# Fitting a nanobody to a CinA family protein

Oily side chains gain from being buried, while polar groups pay for burial unless they find a partner. The site on this target, a CinA family protein from an unclassified Flavobacterium, has both kinds: hydrophobic residues on helices and strands lie beside backbone groups and charged loop residues.

The target sequence: MPSEFVTKCSKVLAAKEWNIAFAESATAGRMSAEFSMTKESGKILRGGIACYEVFVKEQILNVPHAMIEKYTPESAEVTKKLAEQMTKLFNAKVTVAVTGLTTEVKPLKNL

The starting nanobody: DVQLVESGGGLVQPGGSLRLSCAASGDISSIKFSGWYRQAPGKQRELVATILENGKTYYADSVKGRFTISRDNAKNTVYLQMNSLRPEDTAVYYCNALIRGSDGGAFQYWGQGTLVTVSS

The predicted pose of the binder on its target:
Amino acid sequence: MPSEFVTKCSKVLAAKEWNIAFAESATAGRMSAEFSMTKESGKILRGGIACYEVFVKEQILNVPHAMIEKYTPESAEVTKKLAEQMTKLFNAKVTVAVTGLTTEVKPLKNL
Amino acid sequence: DVQLVESGGGLVQPGGSLRLSCAASGDISSIKFSGWYRQAPGKQRELVATILENGKTYYADSVKGRFTISRDNAKNTVYLQMNSLRPEDTAVYYCNALIRGSDGGAFQYWGQGTLVTVSS
Repeated sequence: MPSEFVTKCSKVLAAKEWNIAFAESATAGRMSAEFSMTKESGKILRGGIACYEVFVKEQILNVPHAMIEKYTPESAEVTKKLAEQMTKLFNAKVTVAVTGLTTEVKPLKNL
Repeated sequence: DVQLVESGGGLVQPGGSLRLSCAASGDISSIKFSGWYRQAPGKQRELVATILENGKTYYADSVKGRFTISRDNAKNTVYLQMNSLRPEDTAVYYCNALIRGSDGGAFQYWGQGTLVTVSS
């Protein structure tokens, strides 16, 4: 059963005709999985990627290596960059990046 | 929808070789990356090897020089050639891929796993 919060979020997203995608490190895809269990998931969920591994952050989501070395893979700075880069990989109005220390939520640029 | 099906696991003696295959079927517009993880009993799942859409590869340090990842794009299949196998390579091996479908959504998929046992 998805949580009450996820259920409410999915209904709001569906009503706005907005879609959502996730880059998850510490949650290991749990957020994507909870959203997939909602009735609205077919309308709103555009995808998800597990990004615990540094190679995923660097090579798939194109976070600069120097940034990961400077700030660490789980930093707020890297988490913000992950959310920004999500729009290049997923066609979604809302992108969410979650690392072990931080969460970043970024709507599509022209919202 | 997409399915990933692994094959090629089994029992092998130390120093031997195995080739794992993972075939992707279903709604596939592109495969952004594919590869292999493994999980030994009582251990966390760890990355073994991956191959990106552009052909670039990554290997865990523990398998460099012994394992080779490759793919056949026409068959949507990724392979792991495992040479010089050691008892510590014993694990369930999982295929993993990020696949974009016809609707433009991209999702990670996992196979059910195939057991590799390296033992005399």

All structures and binding effects here are computed, not measured. Residues are numbered sequentially along each chain, not by an antibody scheme. Each mutant is compared with the template, the best design so far, which at first has no reliably modelled placement on the target.

## Lys56 to tryptophan, Phe107 to leucine

What do tryptophan in place of Lys56 (CDR2) and leucine in place of Phe107 (CDR3) do? Neither original has known contacts yet. The mutant is a poorer predicted binder. Its position is also uncertain, so contacts offer no explanation.

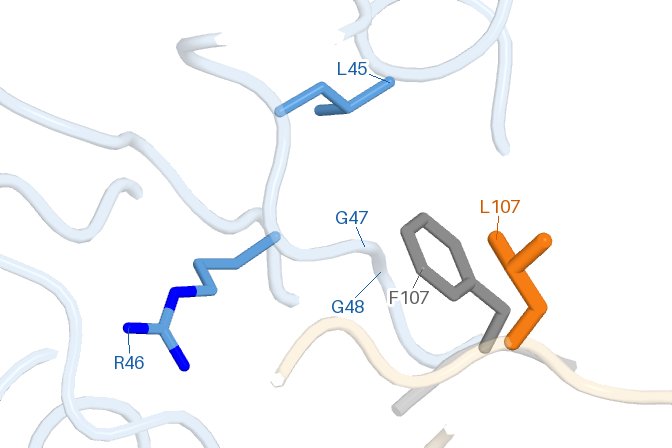
Leucine in place of Phe107 near target Leu45 to Gly48, with the old side chain gray, the new one orange and the target blue. The close-ups each come from a single predicted structure, whose polar contacts are dashed; the discussion ignores those that don't recur across predictions.

## Arg100 to alanine, Phe107 to lysine

What about alanine in place of Arg100 and lysine in place of Phe107, both in CDR3 and without known partners? Predicted binding hardly moves. No dependable arrangement emerges, and the template stays.

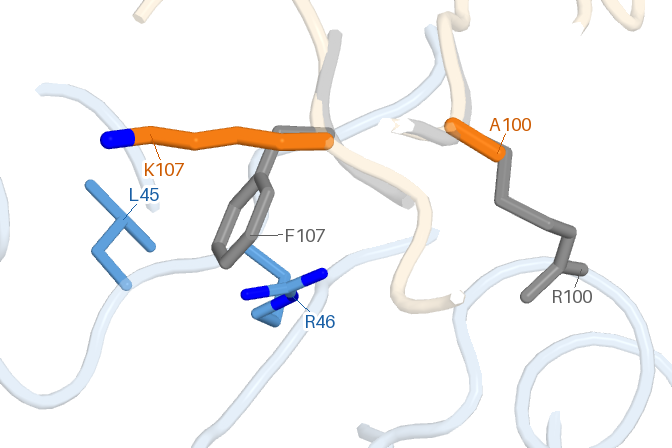
Alanine in place of Arg100 and lysine in place of Phe107 near target Leu45 and Arg46, with the old binder overlaid on the new pose.

## Leu52 and Tyr58 to isoleucine

How does CDR2 take isoleucine in place of both Leu52 and Tyr58, whose contacts are likewise unknown? This mutant is a far better predicted binder and becomes the template. It adopts a defined position, with Ile52 against the target's Phe55, Gln59 and Ile60, and Ile58 against that same phenylalanine. Compact, branched hydrocarbons probably suit this helical surface, though neither substitution can be credited alone.

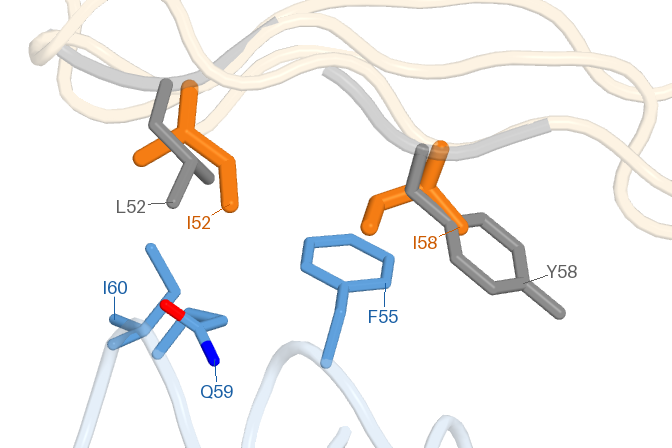
Isoleucine in place of Leu52 and Tyr58, beside target Phe55, Gln59 and Ile60.

## Phe33 to tyrosine

In CDR1, Phe33 rests on the target's Ile49, Phe55 and Ile60. What happens with tyrosine in place of Phe33? The substitution is expected to hurt. The ring loses Ile49, and the binder's Leu98 loses the target's Leu89. The added hydroxyl may fit badly among oily neighbours.

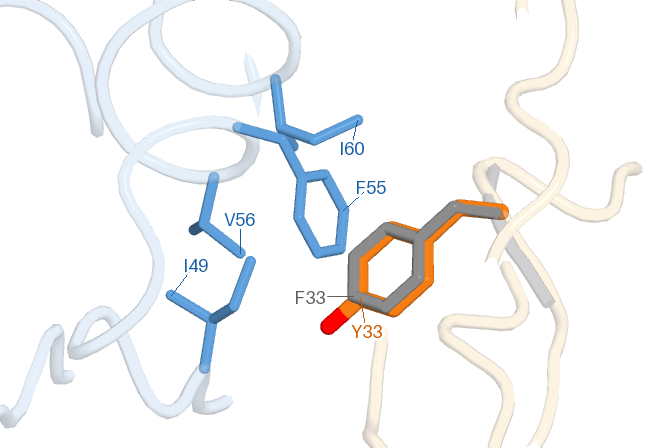
Tyrosine in place of Phe33, with target Ile49, Phe55, Val56 and Ile60.

## Leu98 to phenylalanine

Leu98, in CDR3, touches the target's Ile49 and Leu89. How does phenylalanine in place of Leu98 fare? It gives a better predicted binder and is carried forward. The ring keeps both partners and also reaches the target's Phe90, probably filling more of the hydrophobic patch.

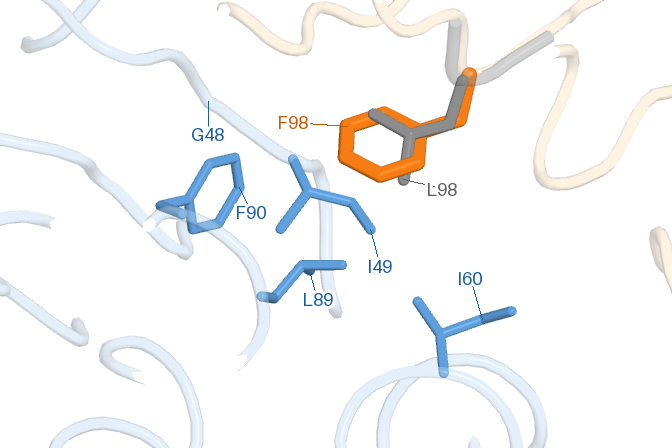
Phenylalanine in place of Leu98, among target Ile49, Leu89 and Phe90.

## Arg100 to histidine, Phe107 to tyrosine

Arg100 hydrogen-bonds to the backbone of target Leu89, while Phe107 lies along target Leu45, Arg46 and Gly47. What follows from histidine in place of Arg100 and tyrosine in place of Phe107? Together they are expected to hurt. The contacts do not explain why: all survive, and Tyr107 adds a hydrogen bond to Leu45's backbone.

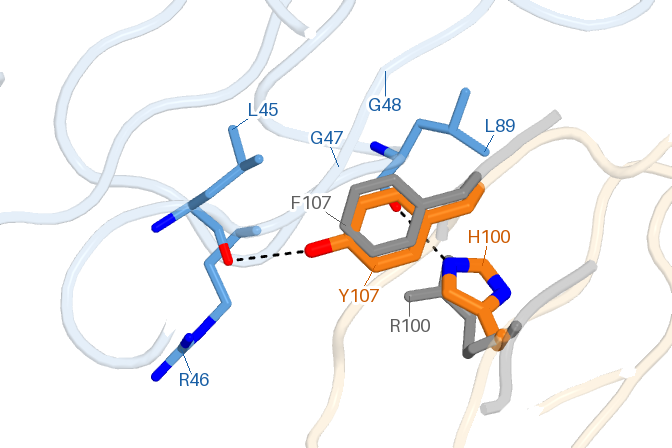
Histidine in place of Arg100 and tyrosine in place of Phe107, with target Leu45 to Gly48 and Leu89.

## Phe33 to tyrosine, with Phe98 present

Phe33 now touches the target's Val56 as well as Ile49, Phe55 and Ile60. What does tyrosine in place of Phe33 do here? The result is a much poorer predicted binder. Tyr33 loses Ile49 and Val56, and the binder's framework Leu47 leaves target Glu53. The hydroxyl again seems to disturb the fit.

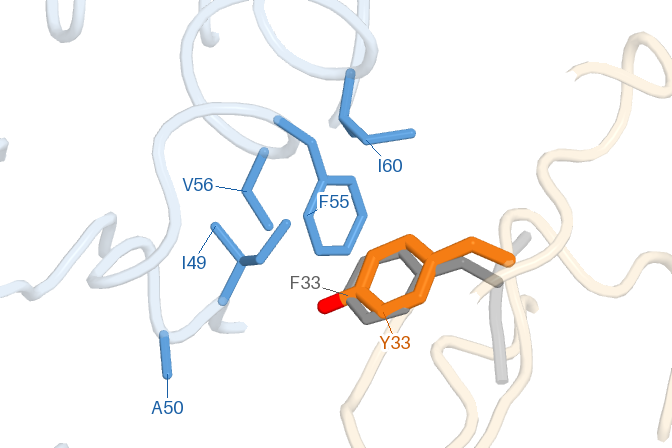
Tyrosine in place of Phe33, near target Ile49, Phe55, Val56 and Ile60.

## Gly105 to glutamine, Ala106 to isoleucine

In CDR3, Gly105 grazes the target's Arg46. Ala106 forms backbone-to-backbone hydrogen bonds with target Arg46 and Gly48 and touches Phe90. What of glutamine in place of Gly105 and isoleucine in place of Ala106? The pair is expected to hurt badly. The nanobody loses its defined placement, perhaps because added bulk separates the backbones, but either substitution could be responsible.

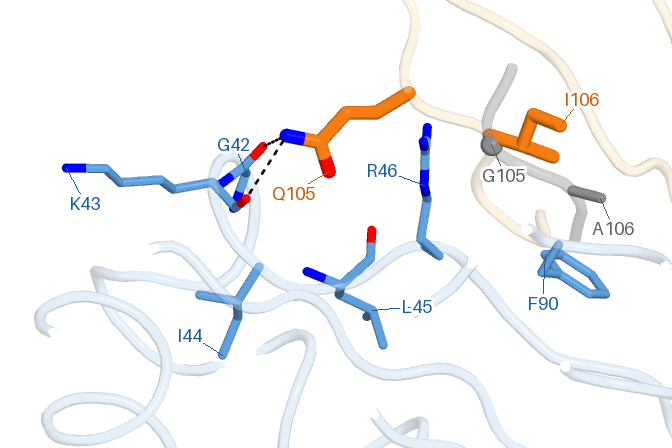
Glutamine in place of Gly105 and isoleucine in place of Ala106, near target Leu45, Arg46 and Phe90.

## Phe107 to threonine

What does threonine in place of Phe107 do to the stretch lying on target Leu45, Arg46 and Gly47? It makes a far poorer predicted binder. Thr107 only brushes target Gly48, apparently too small to cover the surface. The binder's Gly104 gains a backbone hydrogen bond to Arg46, but its Arg100 also nears that positive charge, a possible repulsion.

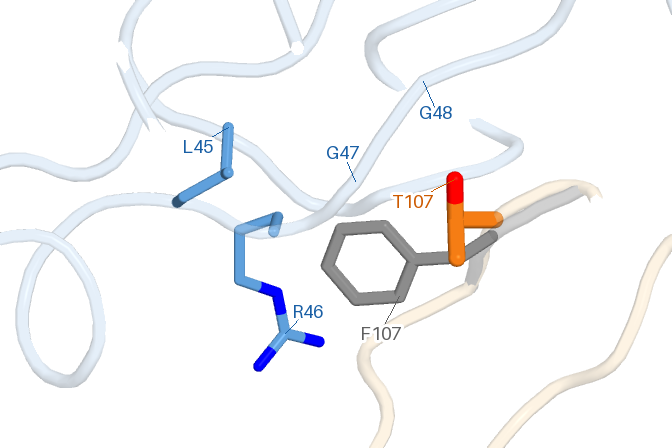
Threonine in place of Phe107, with target Leu45 to Gly48.

## Thr50 to asparagine, Gln108 to tryptophan

Thr50 (CDR2) touches target Phe55, and Gln108 (CDR3) hydrogen-bonds to the backbone of target Ala50. How do asparagine in place of Thr50 and tryptophan in place of Gln108 perform? Predicted binding falls sharply. With no trustworthy model of the complex, the cause cannot be assigned.

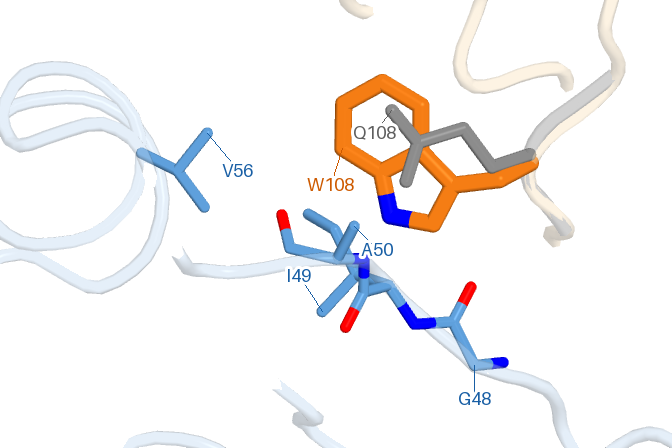
Tryptophan in place of Gln108 near target Gly48 to Ala50 and Val56, with the mutant overlaid on the template's pose.

## Phe33 to serine

What comes of serine in place of Phe33, the ring nestled among target Ile49, Phe55, Val56 and Ile60? This mutant is a much poorer predicted binder. It no longer docks convincingly. Taken with the tyrosine mutants, this suggests the spot needs both bulk and a nonpolar surface.

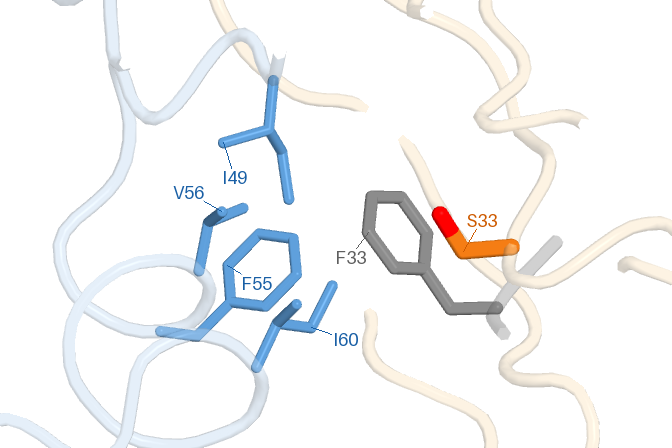
Serine in place of Phe33, with target Ile49, Phe55, Val56 and Ile60.

## Phe33 to tyrosine, Thr50 to isoleucine

Phe33 shares one of its partners, target Phe55, with Thr50. What about tyrosine in place of Phe33 alongside isoleucine in place of Thr50? The combination is expected to hurt greatly. Ile50 keeps Phe55, but Tyr33 again loses Ile49 and Val56, and the binder's Phe107 leaves target Arg46. Tyrosine alone does similar damage, so isoleucine's effect is unclear.

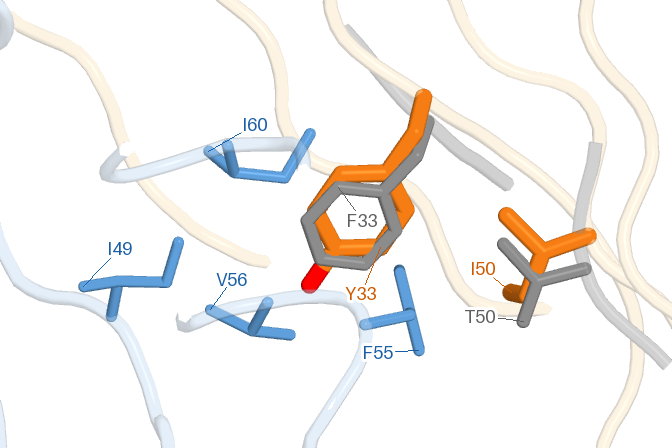
Tyrosine in place of Phe33 and isoleucine in place of Thr50, near target Ile49, Phe55, Val56 and Ile60.

## Ala106 to threonine

How does threonine in place of Ala106 affect a position that pairs with the target's Arg46 and Gly48 backbone and touches Phe90? A far poorer predicted binder results. Its placement becomes uncertain. Threonine, like isoleucine, branches next to the backbone, and there is probably no room for that here.

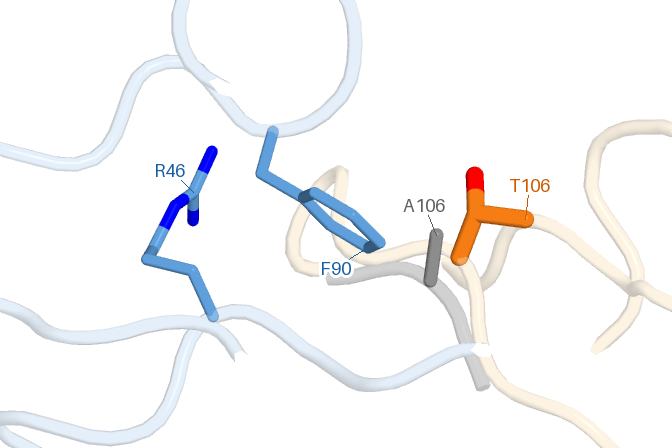
Threonine in place of Ala106 near target Arg46 and Phe90, with the mutant overlaid on the template's pose.

## Lys56 to serine

Lys56 leans on the target's Gln59 and hydrogen-bonds to it. What changes with serine in place of Lys56? Predicted binding is about the same, and the template keeps lysine. Serine scarcely reaches Gln59, so that hydrogen bond seems to contribute little.

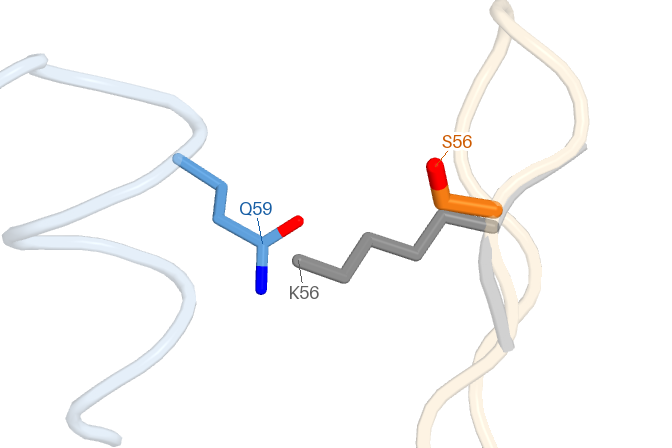
Serine in place of Lys56, beside target Gln59.

## Gly105 to arginine

What happens with arginine in place of Gly105, which just skims target Arg46? The substitution is expected to help and joins the template. Arg105 hydrogen-bonds to the backbone of target Leu45 and lies against Arg46, which the binder's Phe107 no longer touches. These gains apparently outweigh the like charges. Room for a long side chain here also points to Ile106 as the likelier problem in the Gln105 and Ile106 mutant.

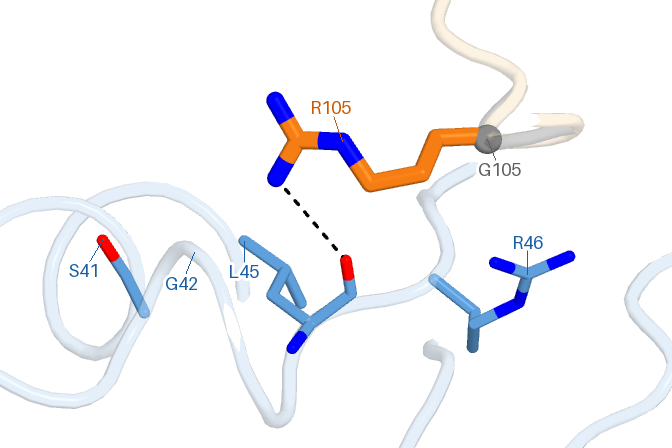
Arginine in place of Gly105, with target Ser41, Gly42, Leu45 and Arg46.

## Gln108 to methionine

Gln108 sits against target Ile49 and Ala50 and hydrogen-bonds to Ala50's backbone. How does methionine in place of Gln108 compare? It is a much poorer predicted binder. Met108 keeps only Ile49, and the binder's Tyr37, Asp103 and Ala106 lose contacts with target Glu53, Arg46 and Phe90, respectively. Methionine is similar in size but lacks the amide, which may hold the loop in position.

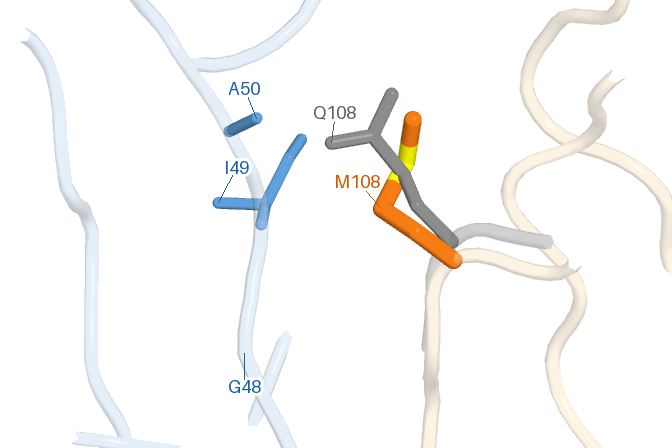
Methionine in place of Gln108, beside target Gly48, Ile49 and Ala50.

## Gln108 to tryptophan

And tryptophan alone in place of Gln108, at that same contact with target Ile49 and Ala50? It is expected to hurt severely. No reliable complex is modelled. The large ring probably cannot fit where the slender amide meets the backbone.

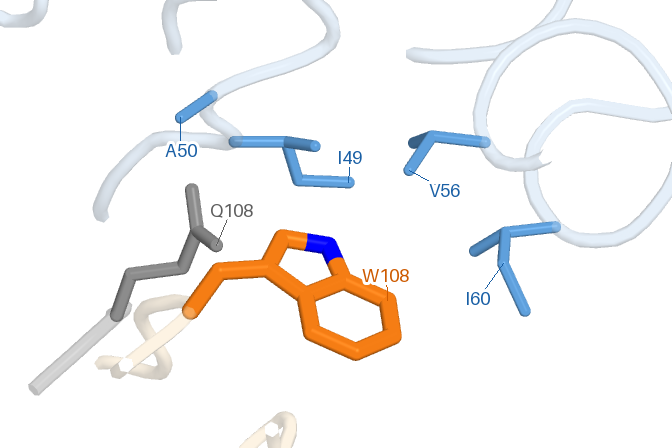
Tryptophan in place of Gln108, near target Ile49, Ala50, Val56 and Ile60.

## The resulting nanobody

The best design carries Ile52, Ile58, Phe98 and Arg105. It is a far better predicted binder than the start, though confidence in its modelled interface is only moderate.

Its sequence: DVQLVESGGGLVQPGGSLRLSCAASGDISSIKFSGWYRQAPGKQRELVATIIENGKTIYADSVKGRFTISRDNAKNTVYLQMNSLRPEDTAVYYCNAFIRGSDGRAFQYWGQGTLVTVSS

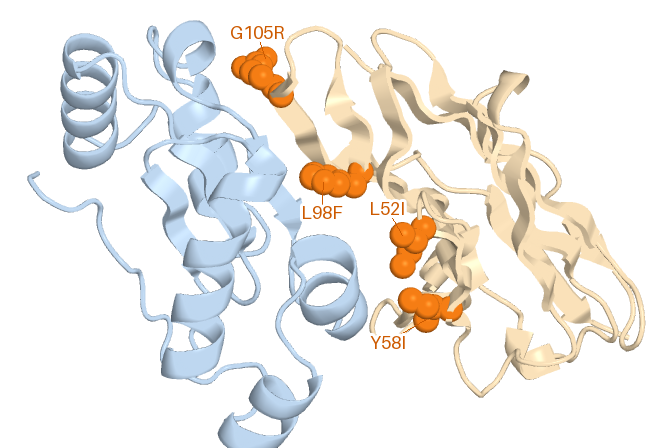
The final complex, with the target pale blue, the binder pale orange and side chains that differ from the start as orange spheres.

## What this target wants

The predictions favor nonpolar cover for the target's Ile49, Phe55, Val56, Ile60, Leu89 and Phe90. The binder supplies it with phenylalanines at 33 and 98 and the isoleucine pair at 52 and 58.

Along the target's Leu45 to Ala50, they favor a close-fitting CDR3 that bonds to backbone: arginine at 105, a small alanine at 106, a broad phenylalanine at 107 and glutamine's amide at 108. Binder position 56 appears more forgiving, since serine serves about as well as lysine.

The substitutions they disfavor are tyrosine or serine at 33, branched side chains at 106, threonine at 107, and methionine or tryptophan at 108.